User: The target is an RNA polymerase sigma-70 factor of the sigma-E family from Actinomycetes, possibly a single domain of it. Sigma factors guide RNA polymerase to promoters. The binder is a nanobody of 113 residues. Here are both, starting with the target.
Target: MDATEELVPHDRDAAVEVLFRAEWASLRRLGFLLTDDLGLAEDLAQEAFLGLHRRWGDLDDRSSAAAYLRSSVVNGARSAHRRRALARRRPPPPDPASTAGPDAGLLLAEEHRAVLGAVRRLPRRQREVLVLRYWSGLSEAEIARTLGVSAGTVKTSAFRALATLSNRLGATDEH
Starting binder: DVQLQASGGGSVQAGGSLRLSCVASQNISSLAAIGWYRQVPGSQRERVALIIFDFPDYAGSVEGRFTISRDNAKNSIYLQMNNLKPEDSAVYYCRARRNPAYWGQGTQVTVSS

Predicted structure:
């Protein structure tokens, strides 16, 4: 009873709405993991869907649409960091609790928070590779396409990232 | 709050094998980093092996002889220890990312020459 794959309506608005319902939470999670800013993450996911709507006729199937959305969020996160638009919003309400809504609470178990903290301190390419691999579930080839780098670069970045995490997370922390 | 219980220790002759098990009180798929540590009386605990997601890393003294693995379906982490040596004798603990309040009980491994 699983023949719903590829059942994307021909009507553009309906098709995009179906994908929105299916992909919104994961794209917002991806944006949040990459930017540590829930508001920005929501903006990036929304912009990804606006772009998908404009390009609907250029896409072959649901898999291509999902790949487009992920690449859009990653590229948007990079552009946001580069433009330093977040710096002009330096006084975001000092209310981290407002970003701890139900969706934020569903993101991580307590032990994952420690790993994510270490991941967020990695260089950007290494952080992106690990997030796409372990939270988005992408293959090395899919990551390479998403980031616009060679598969060899993905492998090297992942290895360096994991070696760094092993050193930081393996400490016994004896007191 | 995640609790991890180690078991599977015992006595074995040098060259032998043992398989340690670590069972989590919660679904281990939510645990990104889990490690095996060991302690000889009078010494500090040392890391033996760590698995981050599906990436294992080993202390040099055990590489090639020990294998860490994760089985999410059984909610377990394993340490397969082959070609055991007397210097591997210790109490072995499993632990997720440091919880300063609890190491739990370990499992004793004794390797006789």
């Amino acid at each position: 009873m699983d023949a719903t794959e590829e059942l994307v309506p021909h009507d553009r608005d309906a098709a995009v709405e179906v994908l929105f319902r299916a992909e919104w939470a994961s794209l917002r999670r991806l944006g949040f993991l990459l930017t540590d800013d829930l508001g920005l993450a929501e903006d990036l996911a929304q912009e990804a869907f606006l772009g998908l709507h404009r390009r609907w006729g250029d896409l072959d199937d649901r898999s291509s649409a999902a790949a487009y959305l992920r690449s859009s969020v990653v590229n948007g996160a990079r552009s946001a960091h580069r433009r330093r638009a977040l710096a002009r919003r330096r006084p975001p309400p000092p209310d981290p609790a407002s970003t701890a809504g139900p969706d934020a609470g569903l993101l991580l178990a307590e032990e994952h928070r420690a790993v994510l903290g270490a991941v967020r301190r990695l260089p950007r390419r290494q952080r992106e590779v690990l997030v796409l691999r372990y939270w988005s579930g992408l293959s090395e080839a899919e990551i390479a396409r998403t980031l616009g780098v060679s598969a060899g670069t993905v492998k090297t970045s992942a290895f360096r990232a994991l070696a760094t995490l092993s050193n930081r997370l393996g400490a016994t922390d004896e007191h | 709050d995640v609790q991890l219980q180690a078991s599977g220790g015992g006595s074995v002759q040098a060259g032998g094998s043992l398989r340690l098990s670590c069972v989590a009180s919660q679904n281990i798929s939510s645990l990104a980093a889990i490690g095996w540590y060991r302690q000889v009386p009078g010494s500090q605990r040392e890391r033996v092996a760590l698995i981050i997601f599906d990436f294992p890393d080993y202390a040099g003294s055990v590489e090639g002889r020990f294998t860490i693995s994760r089985d999410n379906a059984k909610n377990s982490i394993y340490l397969q220890m082959n070609n055991l040596k007397p210097e591997d004798s210790a109490v072995y603990y499993c632990r997720a990312r440091r919880n300063p309040a609890y190491w739990g009980q370990g499992t004793q491994v004794t390797v006789s020459s």
Where does the binder sit?

Reply: It sits on a mostly helical surface. One part is greasy and aromatic: V115, V119, Y134, W135, L162 and L165. Around it lie polar or charged residues, including E111, H112, R133 and S166, and a stretch from L169 to D173 with exposed backbone. In the starting design, the binder's F53 packs on V115, Y134 and W135, its F55 on F159 and L162, and its D54 pairs with R133 and hydrogen-bonds to Y134. R95 hydrogen-bonds to the backbone of A171. Numbering runs sequentially along each chain as shown. The structures are modelled and the rankings computed, so every statement about binding is a prediction, not a measurement.

User: Start with CDR3. R98 makes no lasting contact with the target. What does R98N do?

Reply: The variant ranks better and becomes the incumbent. N98 packs on the target's E111, as S30 now does too, and L50 gains contact with G170. A likely reason is size: the shorter polar side chain may fit more easily beside E111.

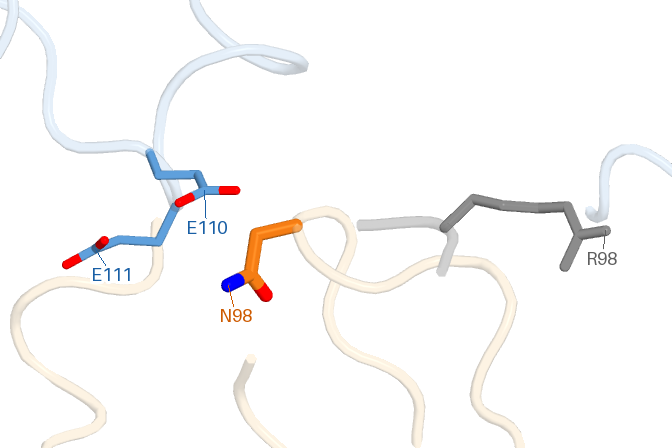
R98N, with the old side chain gray, the new one orange and target residues E110 and E111 blue; the old binder is laid onto the new pose. Only one of the repeated predictions is pictured each time, with dashes for its possible hydrogen bonds; some don't hold up in repeat predictions, and the text doesn't count them.

User: Next, S30R with N99S. In CDR1, S30 packs on E111 and its backbone hydrogen-bonds to H112; N99 has no steady contact.

Reply: This pair ranks worse, so the incumbent stays. R30 does form a salt bridge with E111, but the backbone bond to H112 goes, and so does R95's bond to the backbone of A171. S99 touches nothing steadily. Perhaps the new charge pair doesn't repay those losses, though the two mutations can't be separated here.

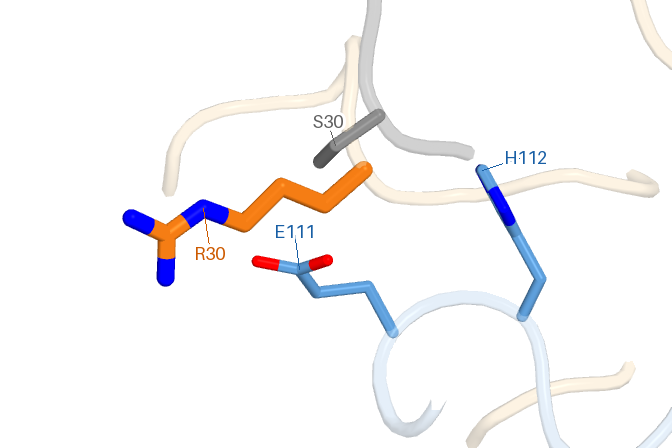
S30R beside target residues E111 and H112.

User: What about F53L plus N98R? F53, in CDR2, packs on V115, Y134 and W135, and N98 packs on E111.

Reply: Far worse, and the incumbent is kept. The model settles on no dependable pose, so there are no new contacts to read. Leucine is greasy but lacks an aromatic ring, which may matter beside Y134 and W135. Restoring R98 could contribute as well.

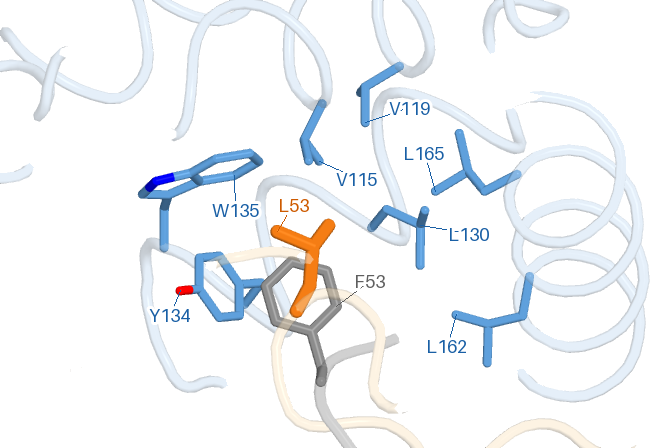
F53L near target residues V115, Y134, W135 and L162.

User: And F53S with F55R? F55 is the CDR2 residue packing on F159 and L162.

Reply: That variant also ranks far worse than the incumbent, again without a trustworthy pose. Both mutations replace a greasy ring with something polar or charged, which probably suits this surface poorly. Which one does more harm is unknown.

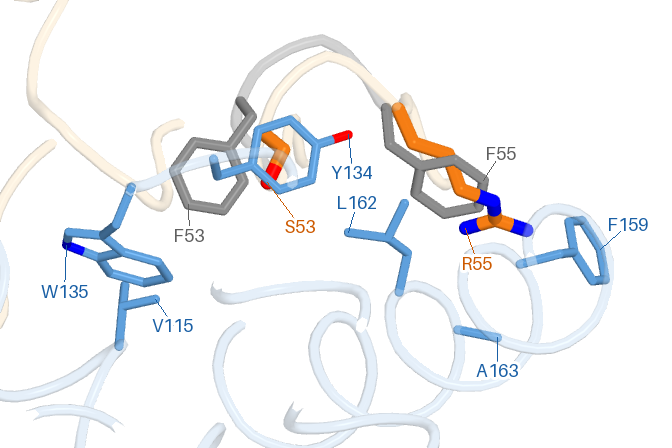
F53S and F55R near target residues Y134, W135, F159 and L162, with the variant laid onto the incumbent's pose.

User: Suppose the ring moves one position along: I52F with F53L. I52 packs on L162, L165 and S166, F53 on V115, Y134 and W135.

Reply: The prediction is far worse, and the incumbent remains. No reliable placement emerges. A ring at 52 apparently doesn't stand in for one at 53, perhaps because the larger side chain crowds the spot isoleucine fills.

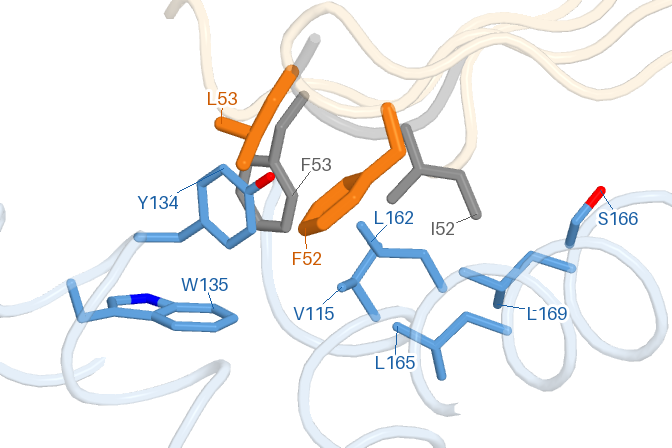
I52F and F53L near target residues V115, W135, L162 and L165, with the variant laid onto the incumbent's pose.

User: Back to S30, which packs on E111 and bonds to H112 through its backbone. What if S30Y is the only mutation?

Reply: It ranks worse, and the incumbent holds. Y30 makes only slight contact with E111 and H112, and the backbone bond is lost. The tyrosine may simply be too bulky here.

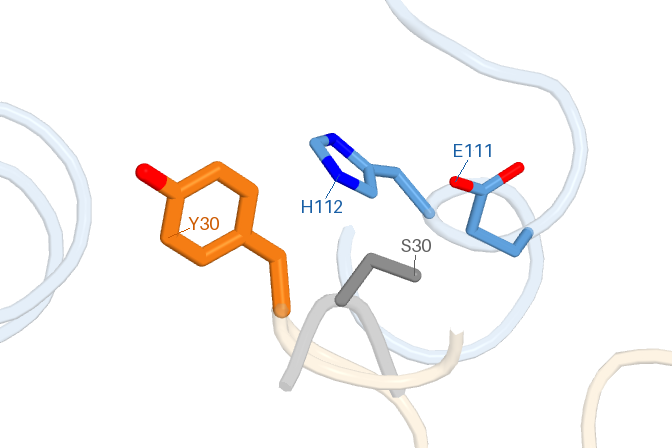
S30Y beside target residues E111 and H112.

User: Now D54F and R95L. D54 hydrogen-bonds to Y134, and R95 to the backbone of A171.

Reply: Far worse; nothing is carried forward. The modelled pose can't be relied on. Neither phenylalanine nor leucine has a side chain that can make the hydrogen bond it replaces, which is a plausible cause, but the pair doesn't show which loss counts more.

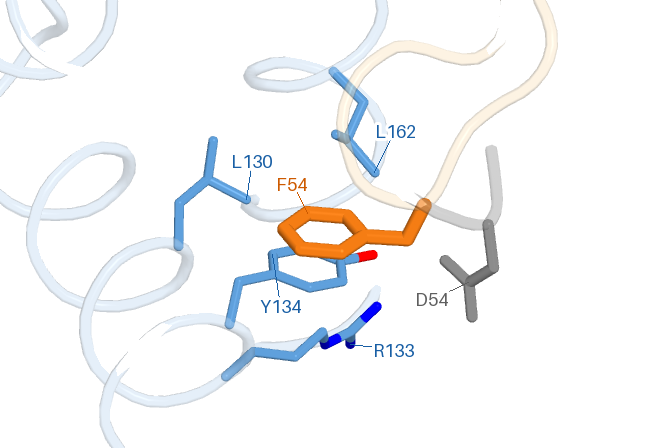
D54F near target residues R133, Y134 and L162, with the variant laid onto the incumbent's pose.

User: Try F53R with F55Q. The old rings cover V115, Y134 and W135 from position 53, and F159 and L162 from 55.

Reply: The incumbent survives this one too: the variant ranks far worse and has no pose worth interpreting. Placing a positive charge at 53, not far from the target's own R133, and a polar side chain at 55 likely costs greasy packing. The shares of blame stay unknown.

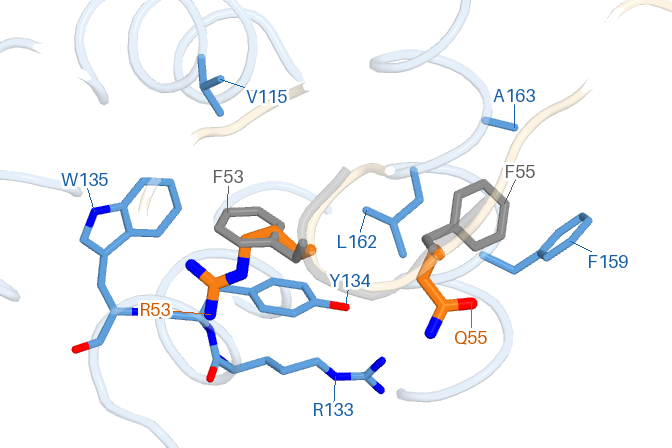
F53R and F55Q near target residues R133, Y134, W135 and L162, with the variant laid onto the incumbent's pose.

User: N98 packs on E111. Would N98H, by itself, keep that?

Reply: No, and the variant ranks worse, leaving the incumbent in place. H98 finds no steady partner on the target. Its larger side chain may not fit where asparagine does.

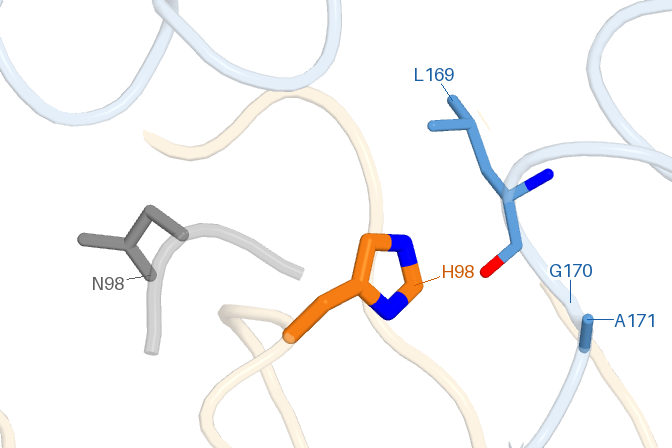
N98H near target residues L169, G170 and A171, with the old binder laid onto the new pose.

User: And N98Y, together with D57N? D57 packs on S166 and hydrogen-bonds to it.

Reply: Worse again, so the incumbent is unchanged. Y98 still packs on E111 and N57 on S166, but the bond from 57 to S166 disappears, as does R47's. L31 meanwhile gains H112 and W135. With contacts moving both ways, the cause is unclear; bulk at 98 is one possibility.

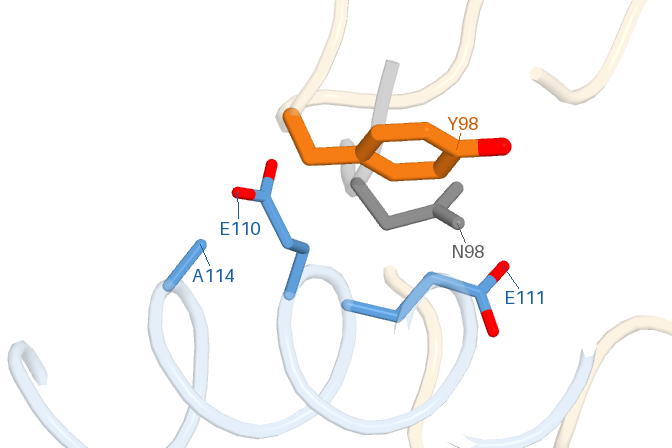
N98Y beside target residues E110, E111 and A114.

User: Go smaller, then: N98G with L31F. Both old residues pack on E111.

Reply: This variant ranks better and is the new incumbent. F31 still packs on E111, while G98 makes only light contact with E111 and A114. A33 and I52 now reach L169, and R95 adds a bond to its backbone. R47 and L50 lose G170. Removing the side chain at 98 may let the neighbouring loops settle against L169, but L31F could share the credit.

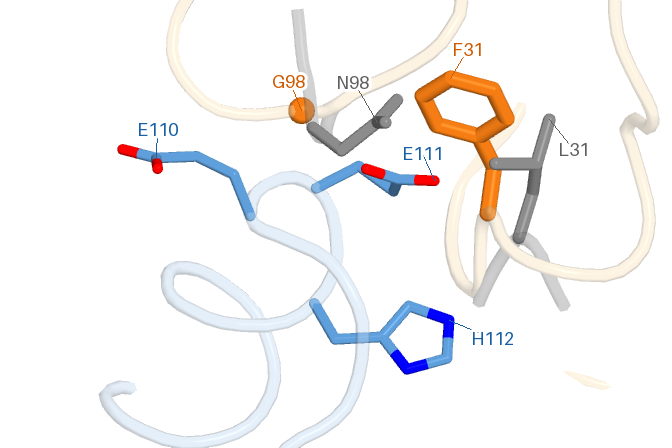
L31F and N98G near target residues E110, E111 and H112.

User: From there, F53Y with R97P. F53 now packs on L162 as well as V115, Y134 and W135, and R97 packs on L169.

Reply: Far worse, with no pose to trust, so the incumbent stands. Tyrosine brings a polar hydroxyl into a greasy spot, and proline stiffens the loop. Either could be responsible.

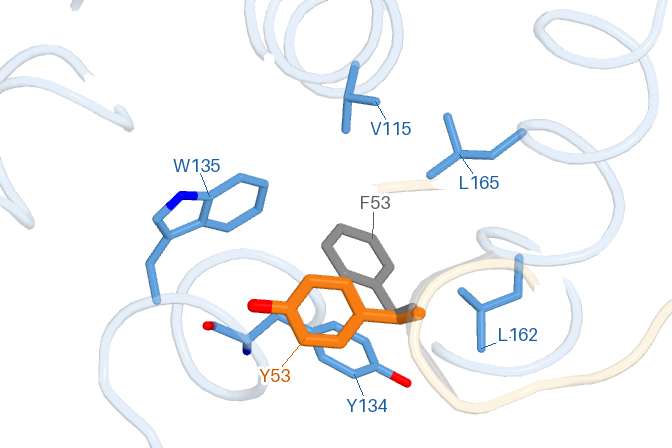
F53Y near target residues V115, Y134, W135 and L162, with the variant laid onto the incumbent's pose.

User: How about D54S and R95M? D54 has its salt bridge with R133 and its bond to Y134; R95 bonds to the backbone of L169 and A171.

Reply: The ranking falls far below the incumbent, which stays, and the pose is again too uncertain to read. Serine has no charge to pair with R133, and methionine can't replace arginine's hydrogen bonds. That probably hurts, though the pair hides the balance.

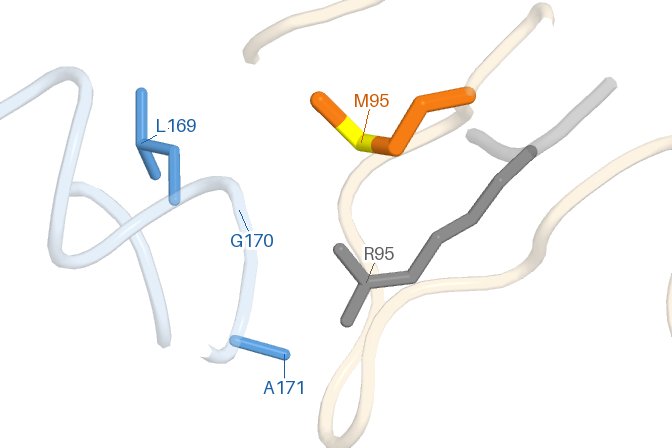
R95M near target residues L169, G170 and A171.

User: S30L with L50N? S30's backbone bonds to H112, and L50 packs on S166.

Reply: It ranks worse, and the incumbent remains. The binder adopts a different pose: L30 packs on V16, E17 and H53, its backbone bonds to Q46, and N50 has no steady contact. Since the whole binder has moved, these contacts say little about either side chain in the original site.

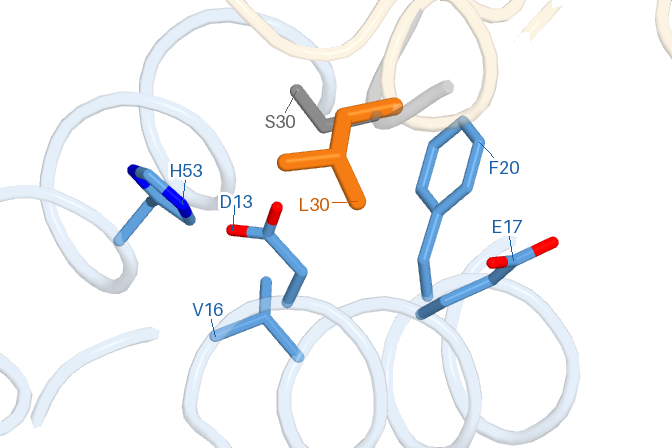
S30L near target residues V16, E17 and H53, with the old binder laid onto the new pose.

User: Can F53Y be judged alone? The phenylalanine packs on V115, Y134, W135 and L162.

Reply: Yes, and it still ranks far worse, so the incumbent keeps F53. Y53 packs on H112, Y134 and W135 but loses V115 and L162. The added hydroxyl is probably unwelcome against those greasy residues.

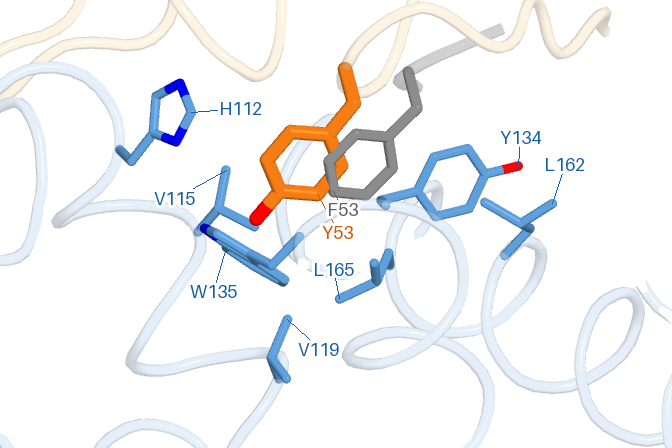
F53Y near target residues H112, V115, Y134, W135 and L162.

User: Next door, F55H with N99S. F55 packs on F159 and L162; N99 only brushes E110.

Reply: The pair ranks better and becomes the incumbent. H55 keeps L162 but not F159, S99 has no steady contact, and F53 adds V119. Yet R47 and D57 lose their hydrogen bonds to S166, and D54 its salt bridge with R133. The contacts don't explain the gain, and neither mutation can claim it.

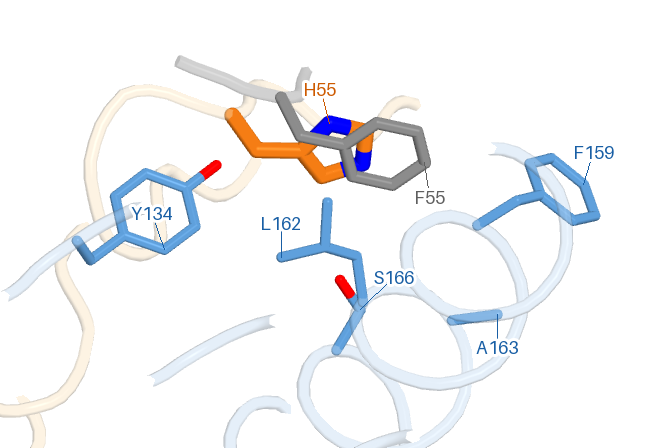
F55H near target residues Y134, F159 and L162.

User: S30R again, now with R97L. S30 has only faint contact with A114, and R97 touches R168, L169, A171 and D173 lightly.

Reply: This ranks worse, and the incumbent stays. The pose shifts. R30 forms a salt bridge with E111 and a backbone bond to H112, L97 packs on L169, and Y37 gains G170. But A32 loses A114 and L169, and A33 loses L169. The new charge pair may not make up for that lost packing.

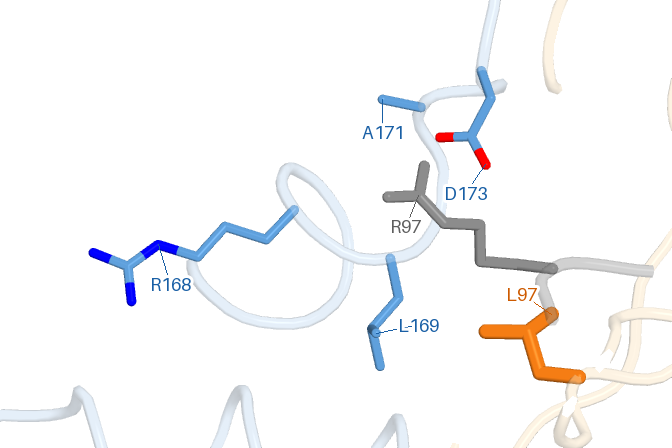
R97L near target residues R168, L169, A171 and D173.

User: And S30R with A33L, where A33 packs on L169?

Reply: It ranks about the same, so the incumbent isn't replaced. The pose shifts again, with the same R30 contacts, and L33 still packs on L169. F31 gains E111, I52 gains L162 and H55 gains F159, while A32 loses A114 and L169 and L50 loses S166. Gains and losses may roughly cancel.

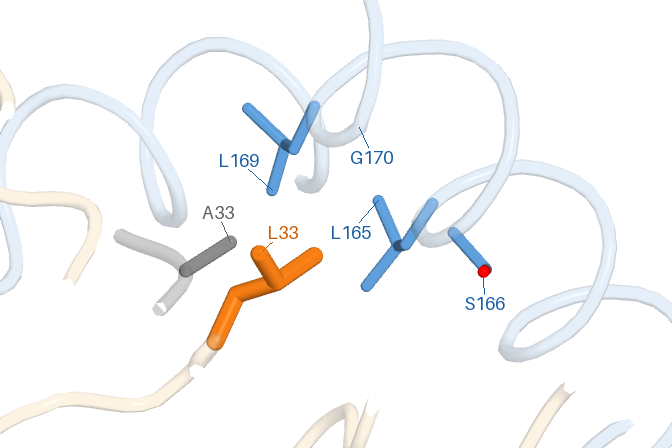
A33L near target residues L165, S166, L169 and G170.

User: Which design comes out best overall?

Reply: The one carrying L31F, F55H, R98G and N99S relative to the start. It is predicted to rank far better than the starting design, with a confident modelled interface.
Final binder: DVQLQASGGGSVQAGGSLRLSCVASQNISSFAAIGWYRQVPGSQRERVALIIFDHPDYAGSVEGRFTISRDNAKNSIYLQMNNLKPEDSAVYYCRARGSPAYWGQGTQVTVSS

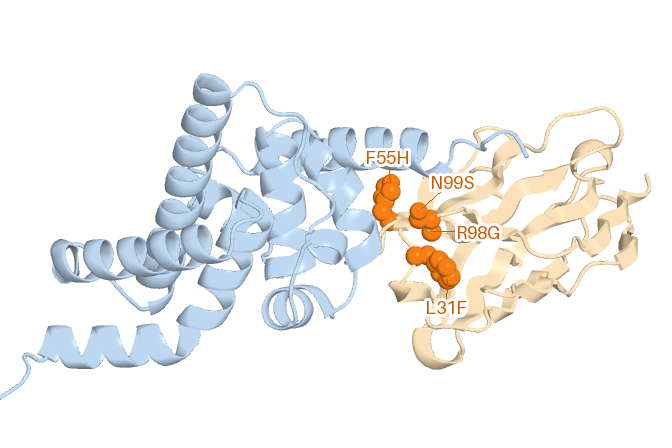
The whole final complex, with the target pale blue, the binder pale orange and the side chains that differ from the start shown as orange spheres.

User: So what does this target want from a binder?

Reply: Above all, the predictions favor phenylalanine at 53, packed among V115, V119, Y134, W135 and L162. Tyrosine alone is far worse there, and leucine, serine and arginine all appear in far worse pairs.

Beside it, keep D54, which hydrogen-bonds to Y134, and R95, which bonds to the backbone of L169 and A171. They were only ever changed together, so their separate weights are unknown. Keep I52 as a greasy contact with L165, S166 and L169; its one replacement came with F53L. Position 55 seems more flexible: histidine appears in a better-ranked pair, though its own effect isn't isolated.

At 98, small looks best. Asparagine beats arginine and histidine in single changes, and glycine improves on asparagine in company with L31F. Avoid bulk there.

At 30, serine is the safe choice. Tyrosine alone is worse, and arginine, despite its salt bridge with E111, never ranks better in any pair tried. The broader lesson is to protect the greasy core and the hydrogen bonds around it before chasing a new charge pair at the edge.